# Substitutions in a minibinder against thioredoxin domain-containing protein 17

The target was thioredoxin domain-containing protein 17 from Parachela.

Target sequence: MTLDGTSESPSHQVHSHHSAMASPTHLHKASSVFEFRAWGQECHSRIPKFFGYFYGNEDPTTGRSWCPDCVIAEPIIKEALKHAPDGTQMIRTAVGNRDEWKNPENEWRRELKLKCIPTLIKFVEGREVDRLEELDCASPDRVSEFLQDC

Starting binder: PPPPPAAARRRRRRRFIRILRRLYREFVEAGDYDFLLYIFRRMLRSKNLSPDERRMIIELLIRVIRKRAAANQ

The predicted pose of the binder on its target:
Amino acid sequence: MTLDGTSESPSHQVHSHHSAMASPTHLHKASSVFEFRAWGQECHSRIPKFFGYFYGNEDPTTGRSWCPDCVIAEPIIKEALKHAPDGTQMIRTAVGNRDEWKNPENEWRRELKLKCIPTLIKFVEGREVDRLEELDCASPDRVSEFLQDC
Amino acid sequence: PPPPPAAARRRRRRRFIRILRRLYREFVEAGDYDFLLYIFRRMLRSKNLSPDERRMIIELLIRVIRKRAAANQ
Repeated sequence: MTLDGTSESPSHQVHSHHSAMASPTHLHKASSVFEFRAWGQECHSRIPKFFGYFYGNEDPTTGRSWCPDCVIAEPIIKEALKHAPDGTQMIRTAVGNRDEWKNPENEWRRELKLKCIPTLIKFVEGREVDRLEELDCASPDRVSEFLQDC
Repeated sequence: PPPPPAAARRRRRRRFIRILRRLYREFVEAGDYDFLLYIFRRMLRSKNLSPDERRMIIELLIRVIRKRAAANQ
């Protein structure tokens, strides 16, 4: 199933204003390959560039990822995103709990060749063009540069 | 494109340090010392650390070790 460019709401897109107000960042959430690809289609139809950020699921009671590297990277990526170009699109994607991620049959390992988390991937014209992995996602300079690069 | 000005890099690193100190406080208050030890040791193996970042992480690591030892008494 493909989510169209108005998956949040058809009326939302129809009623979208070409407002003078900046729309700094379009942040979407996915927890399956299907959802990720649907949001990717919507992002591509708007502007053919978007980022995928892949992390280990967060405990609903604490809000913390089971993945220590992801706990560190999350606030750094969030802060960097505040200073990214207006209109930057990111799909924040949960790849599973610890057991699901450690399973070599995890769908993300197959579908996107993910080897580690956290991973940040740049998509341009529907294709992955670069990625940042593990502790590179915790480097503010590397993340800021990655989000600003065309 | 030209590299960012030195002042912008300095402000970015100060925000990074504040993020690390906030995480340290939150996890120490929760008693999650092993989590912090793992993270800080892992970050120190990174080739991308600036000298200032390395110093700050070492300082935080020493504080975690001391807090953990005190909590075990």

Every structure and outcome described here came from computational prediction, and none was measured.

## Trial 1: Arg42

With phenylalanine in place of Arg42, in the binder's second helix, the design ranked worse. The substitution traded a positive charge for an aromatic ring. Neither version could be placed reliably on the target, so no contact explained the drop, and the starting sequence remained the working design.

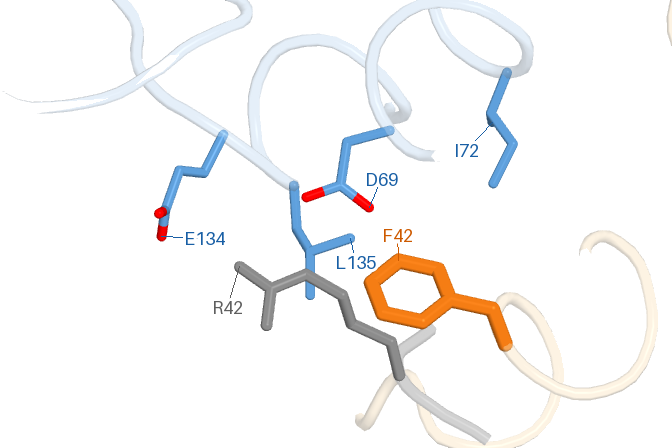
Phenylalanine (orange) in place of Arg42 (gray), with the target's Asp69, Ile72, Glu134 and Leu135 in blue. Here and below, any dashes link polar atoms that lie close in one sampled model; the text goes by what most predictions agree on, which may be fewer bonds.

## Trial 2: Arg12

Proline in place of Arg12, in the binder's first helix, came out behind in the prediction. The binder's position was still uncertain. Proline lacks the backbone hydrogen that helps hold a helix together, so it may have disturbed the fold.

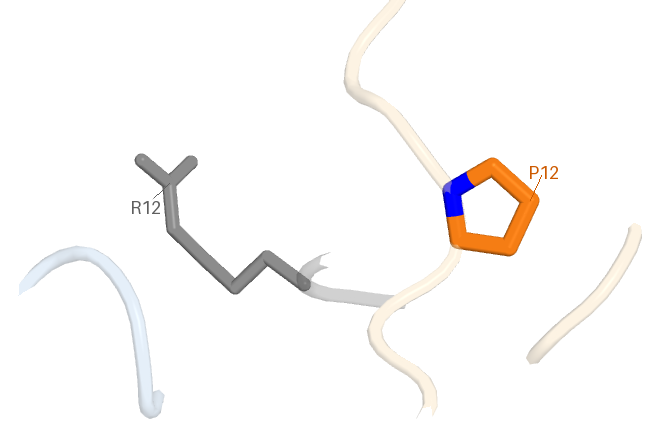
Proline in place of Arg12, with the old binder overlaid on the new pose and no target residue near enough to draw.

## Trial 3: Phe35

Valine in place of Phe35, in the second helix, lowered the predicted affinity. There were no dependable contacts to compare, though valine offers less hydrophobic surface than phenylalanine and is generally less comfortable in a helix.

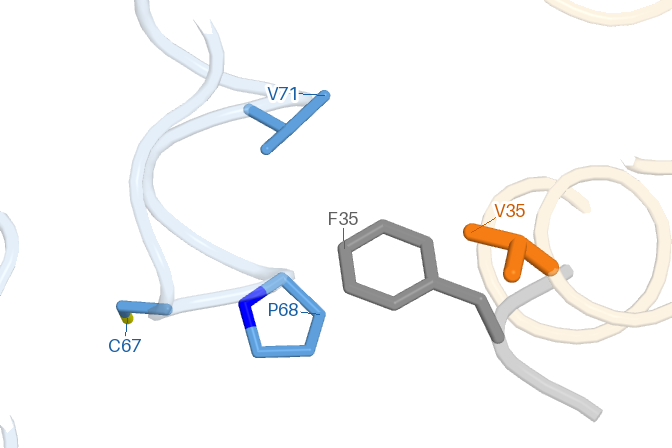
Valine in place of Phe35, with the target's Cys67, Pro68 and Val71.

## Trial 4: Arg42

The binder next took histidine in place of Arg42 and ranked worse. Histidine is shorter than arginine and usually uncharged, but with the binding arrangement unresolved, the loss could not be traced to a contact.

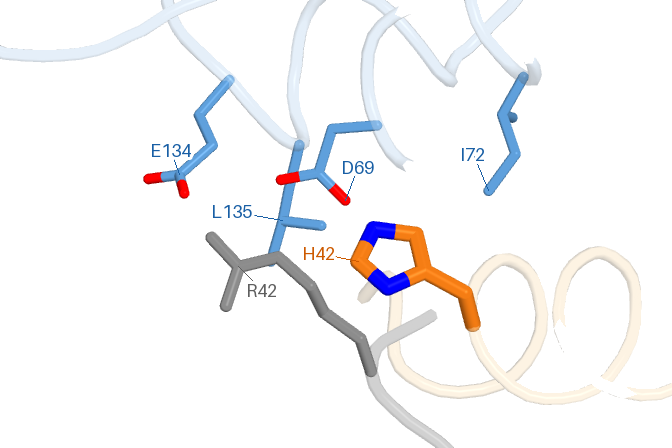
Histidine in place of Arg42, with the target's Asp69, Ile72, Glu134 and Leu135.

## Trial 5: Arg42

Glutamine in place of Arg42 weakened the modelled interaction, again without a trustworthy placement. Aromatic and neutral polar replacements had all fallen behind, suggesting that arginine's charge or reach mattered here.

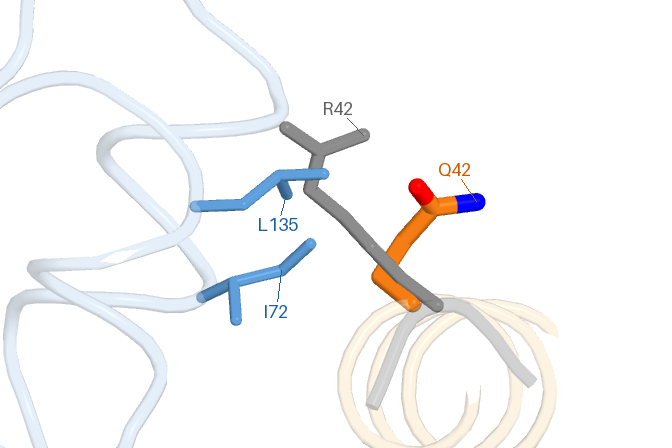
Glutamine in place of Arg42, with the old binder overlaid on the new pose and the target's Ile72 and Leu135 shown.

## Trial 6: Arg12

Lysine in place of Arg12 left the ranking about level. The arginine had no reliable contacts, whereas the lysine formed a modelled salt bridge with the target's Asp141. That pairing suited a positive side chain but brought no clear gain, and the working design kept its arginine.

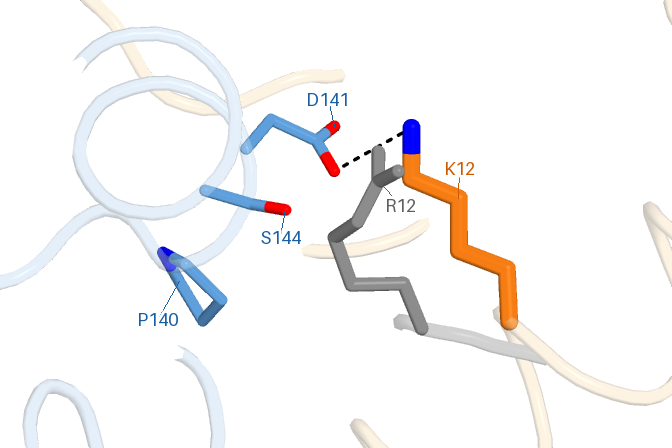
Lysine in place of Arg12, with the target's Pro140, Asp141 and Ser144.

## Trial 7: Arg13

Predicted affinity hardly moved with leucine in place of Arg13, in the first helix. Exchanging a charge for a helix-friendly hydrophobic group left the binder's placement as doubtful as before, and the substitution was not kept.

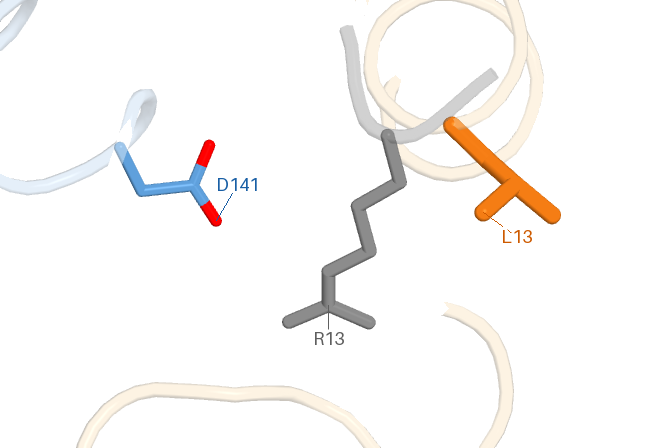
Leucine in place of Arg13, with the target's Asp141.

## Trial 8: Arg45

With glutamine in place of Arg45, in the second helix, the design came out far ahead in the prediction. The binder now took a defined position on the target, although Gln45 itself only grazed the target's Leu135. So light a contact could not explain the gain. Perhaps glutamine's size and neutrality let the surrounding residues settle. This became the working design.

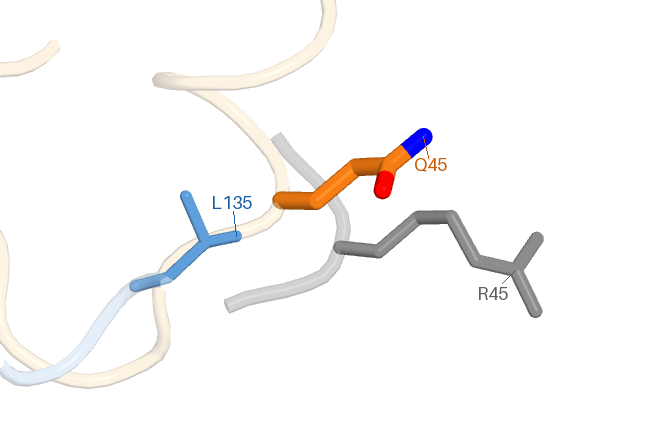
Glutamine in place of Arg45, with the target's Leu135.

## Trial 9: Asn48

Aspartate in place of Asn48, in the loop after the second helix, made the modelled interaction much weaker. The asparagine had hydrogen-bonded to the target's Asp136 and Arg142. Aspartate formed a salt bridge with Arg142 and lay against it and Ser139, but also brought a negative charge close to Asp136.

Farther away, binder Arg15 lost its packing with the target's His83, and binder Ile19 with the target's Glu79. Repulsion from Asp136 may have shifted the binder enough to outweigh the new bridge.

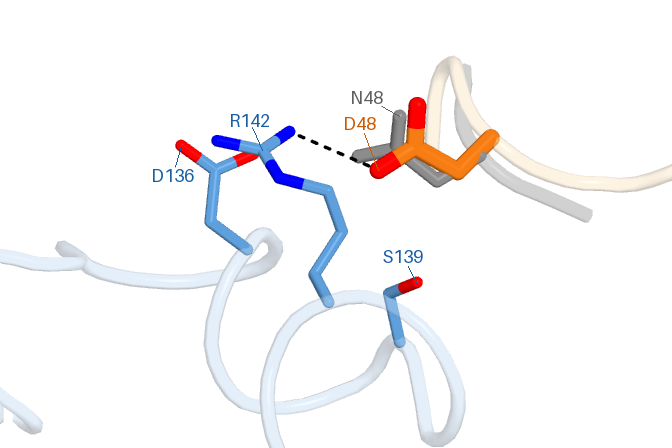
Aspartate in place of Asn48, with the target's Asp136, Ser139 and Arg142.

## Trial 10: Gln45

Asparagine in place of Gln45 ranked far worse. Glutamine's light touch on the target's Leu135 gave way to an uncertain placement of the whole binder. Both residues are neutral amides, so removing arginine's charge was evidently not enough. Glutamine's extra length or greater preference for helices may have mattered.

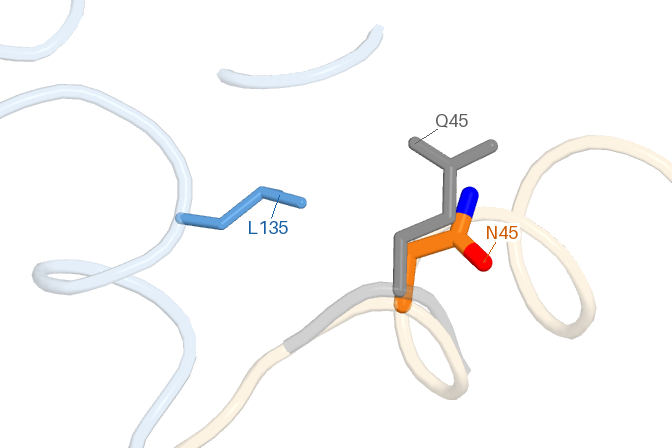
Asparagine in place of Gln45, with the target's Leu135.

## Trial 11: Phe35

Predicted affinity was much lower with threonine in place of Phe35. In the working design, the ring rested against the target's Arg64, Pro68 and Val71, while the threonine version had no dependable position. Together with the valine trial, this suggested that a small, branched side chain could not cover this largely nonpolar patch.

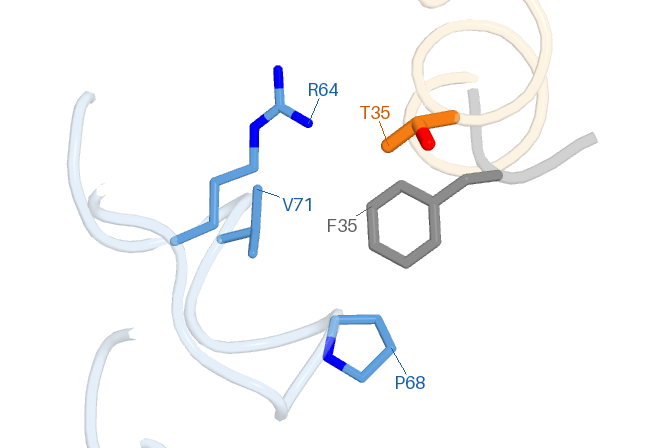
Threonine in place of Phe35, with the target's Arg64, Pro68 and Val71.

## Trial 12: Ile19

Leucine in place of Ile19, in the first helix, came out far behind in the prediction. Isoleucine had nestled against the target's Pro75, Ile76 and Glu79, but with leucine the binder could no longer be placed with confidence. The two are equal in size and branch at different points, so the fit probably depended on shape.

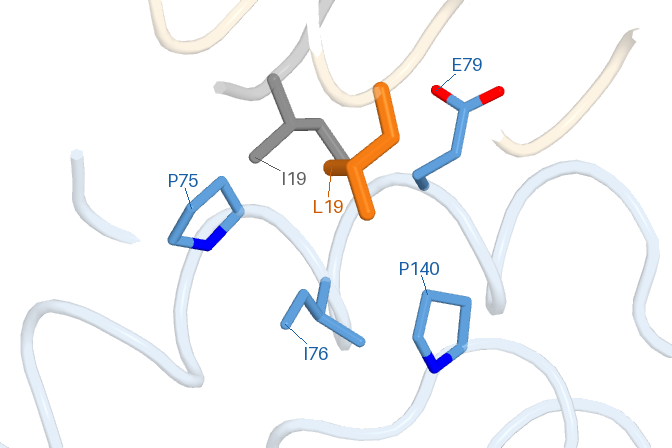
Leucine in place of Ile19, with the target's Pro75, Ile76, Glu79 and Pro140.

## Trial 13: Asp32

The modelled interaction got much stronger with glutamate in place of Asp32, in the loop between the first two helices. Both acids formed a salt bridge with the target's Arg64. Elsewhere, binder Arg9 came to rest against the target's Asp141, and binder Asn48 lost its hydrogen bond to the target's Arg142.

Glutamate's additional carbon may have let the bridge hold while the binder sat more comfortably. Glu32 joined Gln45 in the working design.

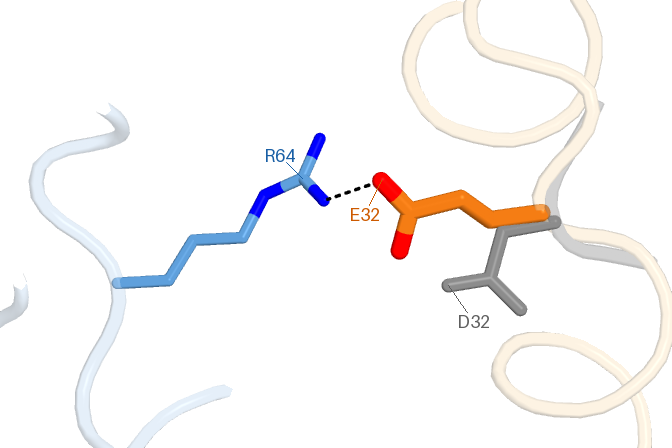
Glutamate in place of Asp32, with the target's Arg64.

## Trial 14: Ser46

Isoleucine in place of Ser46, just past the second helix, raised the predicted affinity. Serine had touched the target's Leu135, whereas isoleucine lay against Ala138 and Ser139. Binder Asn48 gave up its hydrogen bond to the target's Asp136 and its contact with Ser139. The larger hydrophobic side chain apparently covered enough surface to repay those losses, and it entered the working design.

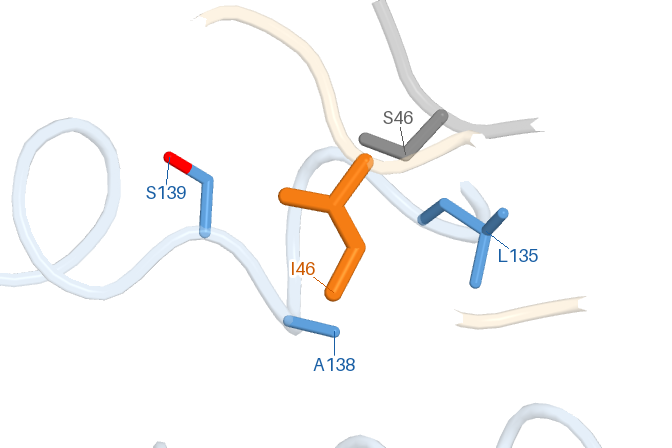
Isoleucine in place of Ser46, with the target's Leu135, Ala138 and Ser139.

## Trial 15: Phe27

With tyrosine in place of Phe27, in the first helix, the design ranked about the same. Both rings leaned on the target's Arg64, and tyrosine added a hydrogen bond to it. Such a bond can be worth little when water offers an alternative partner. Phe27 stayed.

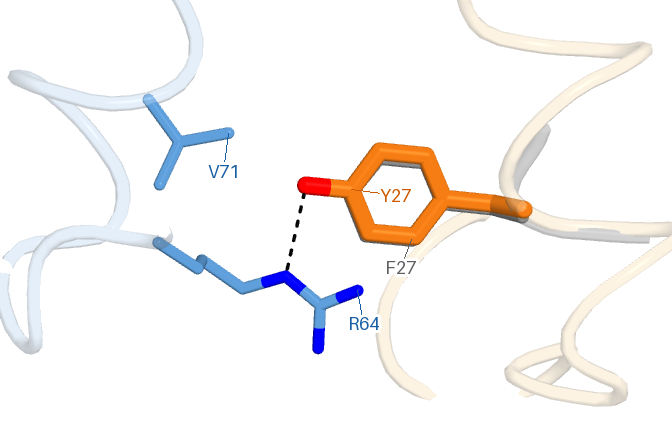
Tyrosine in place of Phe27, with the target's Arg64 and Val71.

## Trial 16: Phe16

Tyrosine in place of Phe16, also in the first helix, ranked far worse. Either ring packed against the target's Ile76 and Pro140, and binder Ile46 even gained a contact with the target's Leu135. The contacts did not account for the drop, though a polar hydroxyl may have been costly in these nonpolar surroundings.

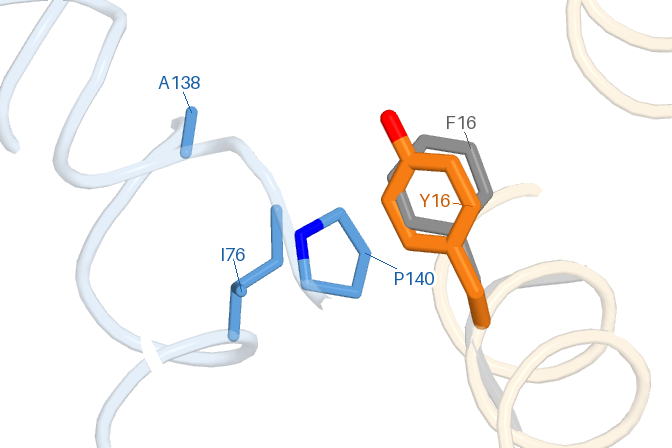
Tyrosine in place of Phe16, with the target's Ile76, Ala138 and Pro140.

## Trial 17: Lys47

The prediction was essentially unchanged by arginine in place of Lys47, in the loop after the second helix. Lysine had just brushed the target's Asp136 and Ser139. Arginine made a salt bridge with Asp136 but also approached the target's positive Arg142, so attraction and repulsion may have cancelled. The working design retained lysine.

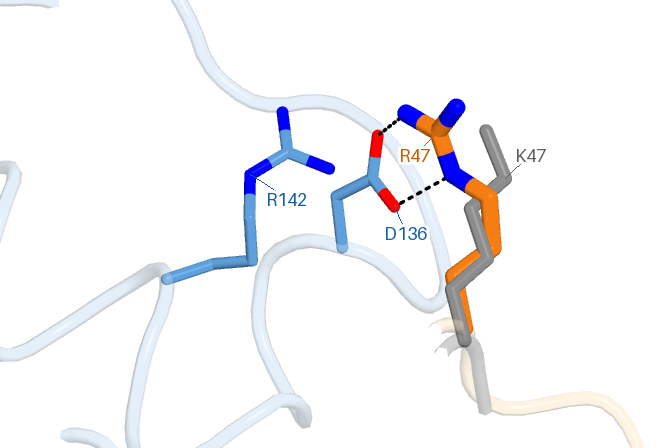
Arginine in place of Lys47, with the target's Asp136 and Arg142.

## Trial 18: Phe27

Methionine in place of Phe27 gave a weaker modelled interaction. It still packed against the target's Arg64, as the ring had. Since tyrosine was tolerated here, a flat aromatic face probably suited that arginine better than a flexible chain. The substitution was dropped.

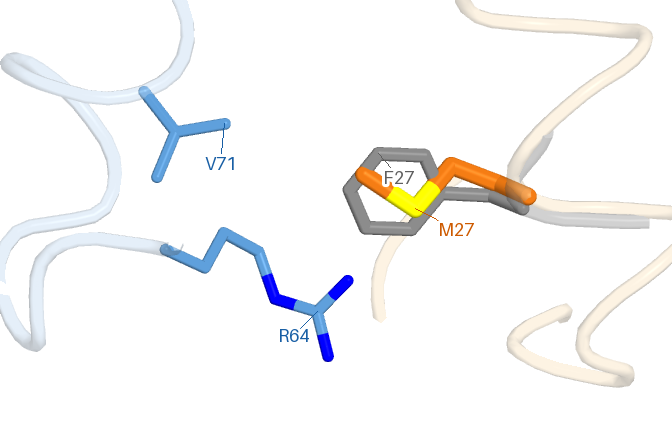
Methionine in place of Phe27, with the target's Arg64 and Val71.

## The final design

The best design came from trial 14 and carried Glu32, Gln45 and Ile46. It ranked far better than the start and had a confidently predicted interface.

Final binder: PPPPPAAARRRRRRRFIRILRRLYREFVEAGEYDFLLYIFRRMLQIKNLSPDERRMIIELLIRVIRKRAAANQ

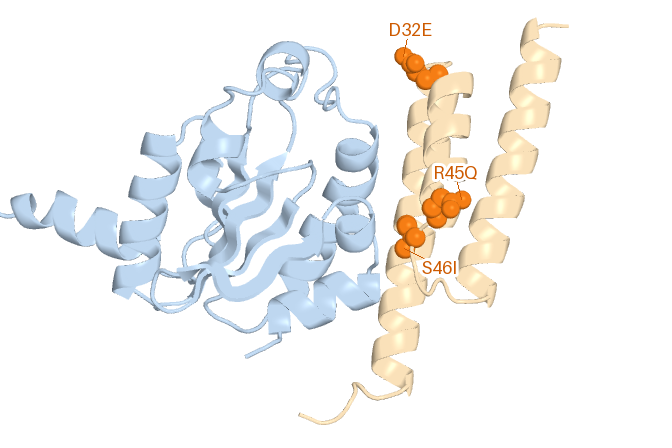
The whole final complex, with the target in pale blue, the binder in pale orange and the substituted side chains as orange spheres.

## What this target wants from a binder

The predictions favored a closely fitted hydrophobic center: binder Phe16 against the target's Ile76 and Pro140, Ile19 against Pro75, Ile76 and Glu79, and Phe35 against Arg64, Pro68 and Val71. Binder Tyr38 also covered the target's Pro68, and Ile39 and Met43 met Ile72, though these three were never varied.

Around that center, the modelled interface paired opposite charges. Binder Arg12, Arg15 and Arg42 bridged to the target's Asp141, Glu79 and Asp69, respectively, although positions 12 and 42 were tested only before the binder had a settled position, and 15 never was. The target's Arg64 was best served by glutamate at binder position 32 and an aromatic ring at 27. Near the end of the second helix, the predictions preferred glutamine at 45 and hydrophobic isoleucine at 46.

They disfavored small branched residues at binder position 35, leucine at 19, tyrosine at 16, methionine at 27, asparagine at 45, proline at 12 and losing the arginine at 42. Beside the target's oppositely charged Asp136 and Arg142, a new salt bridge came with a repulsion each time, and aspartate at binder position 48 was especially costly in the prediction.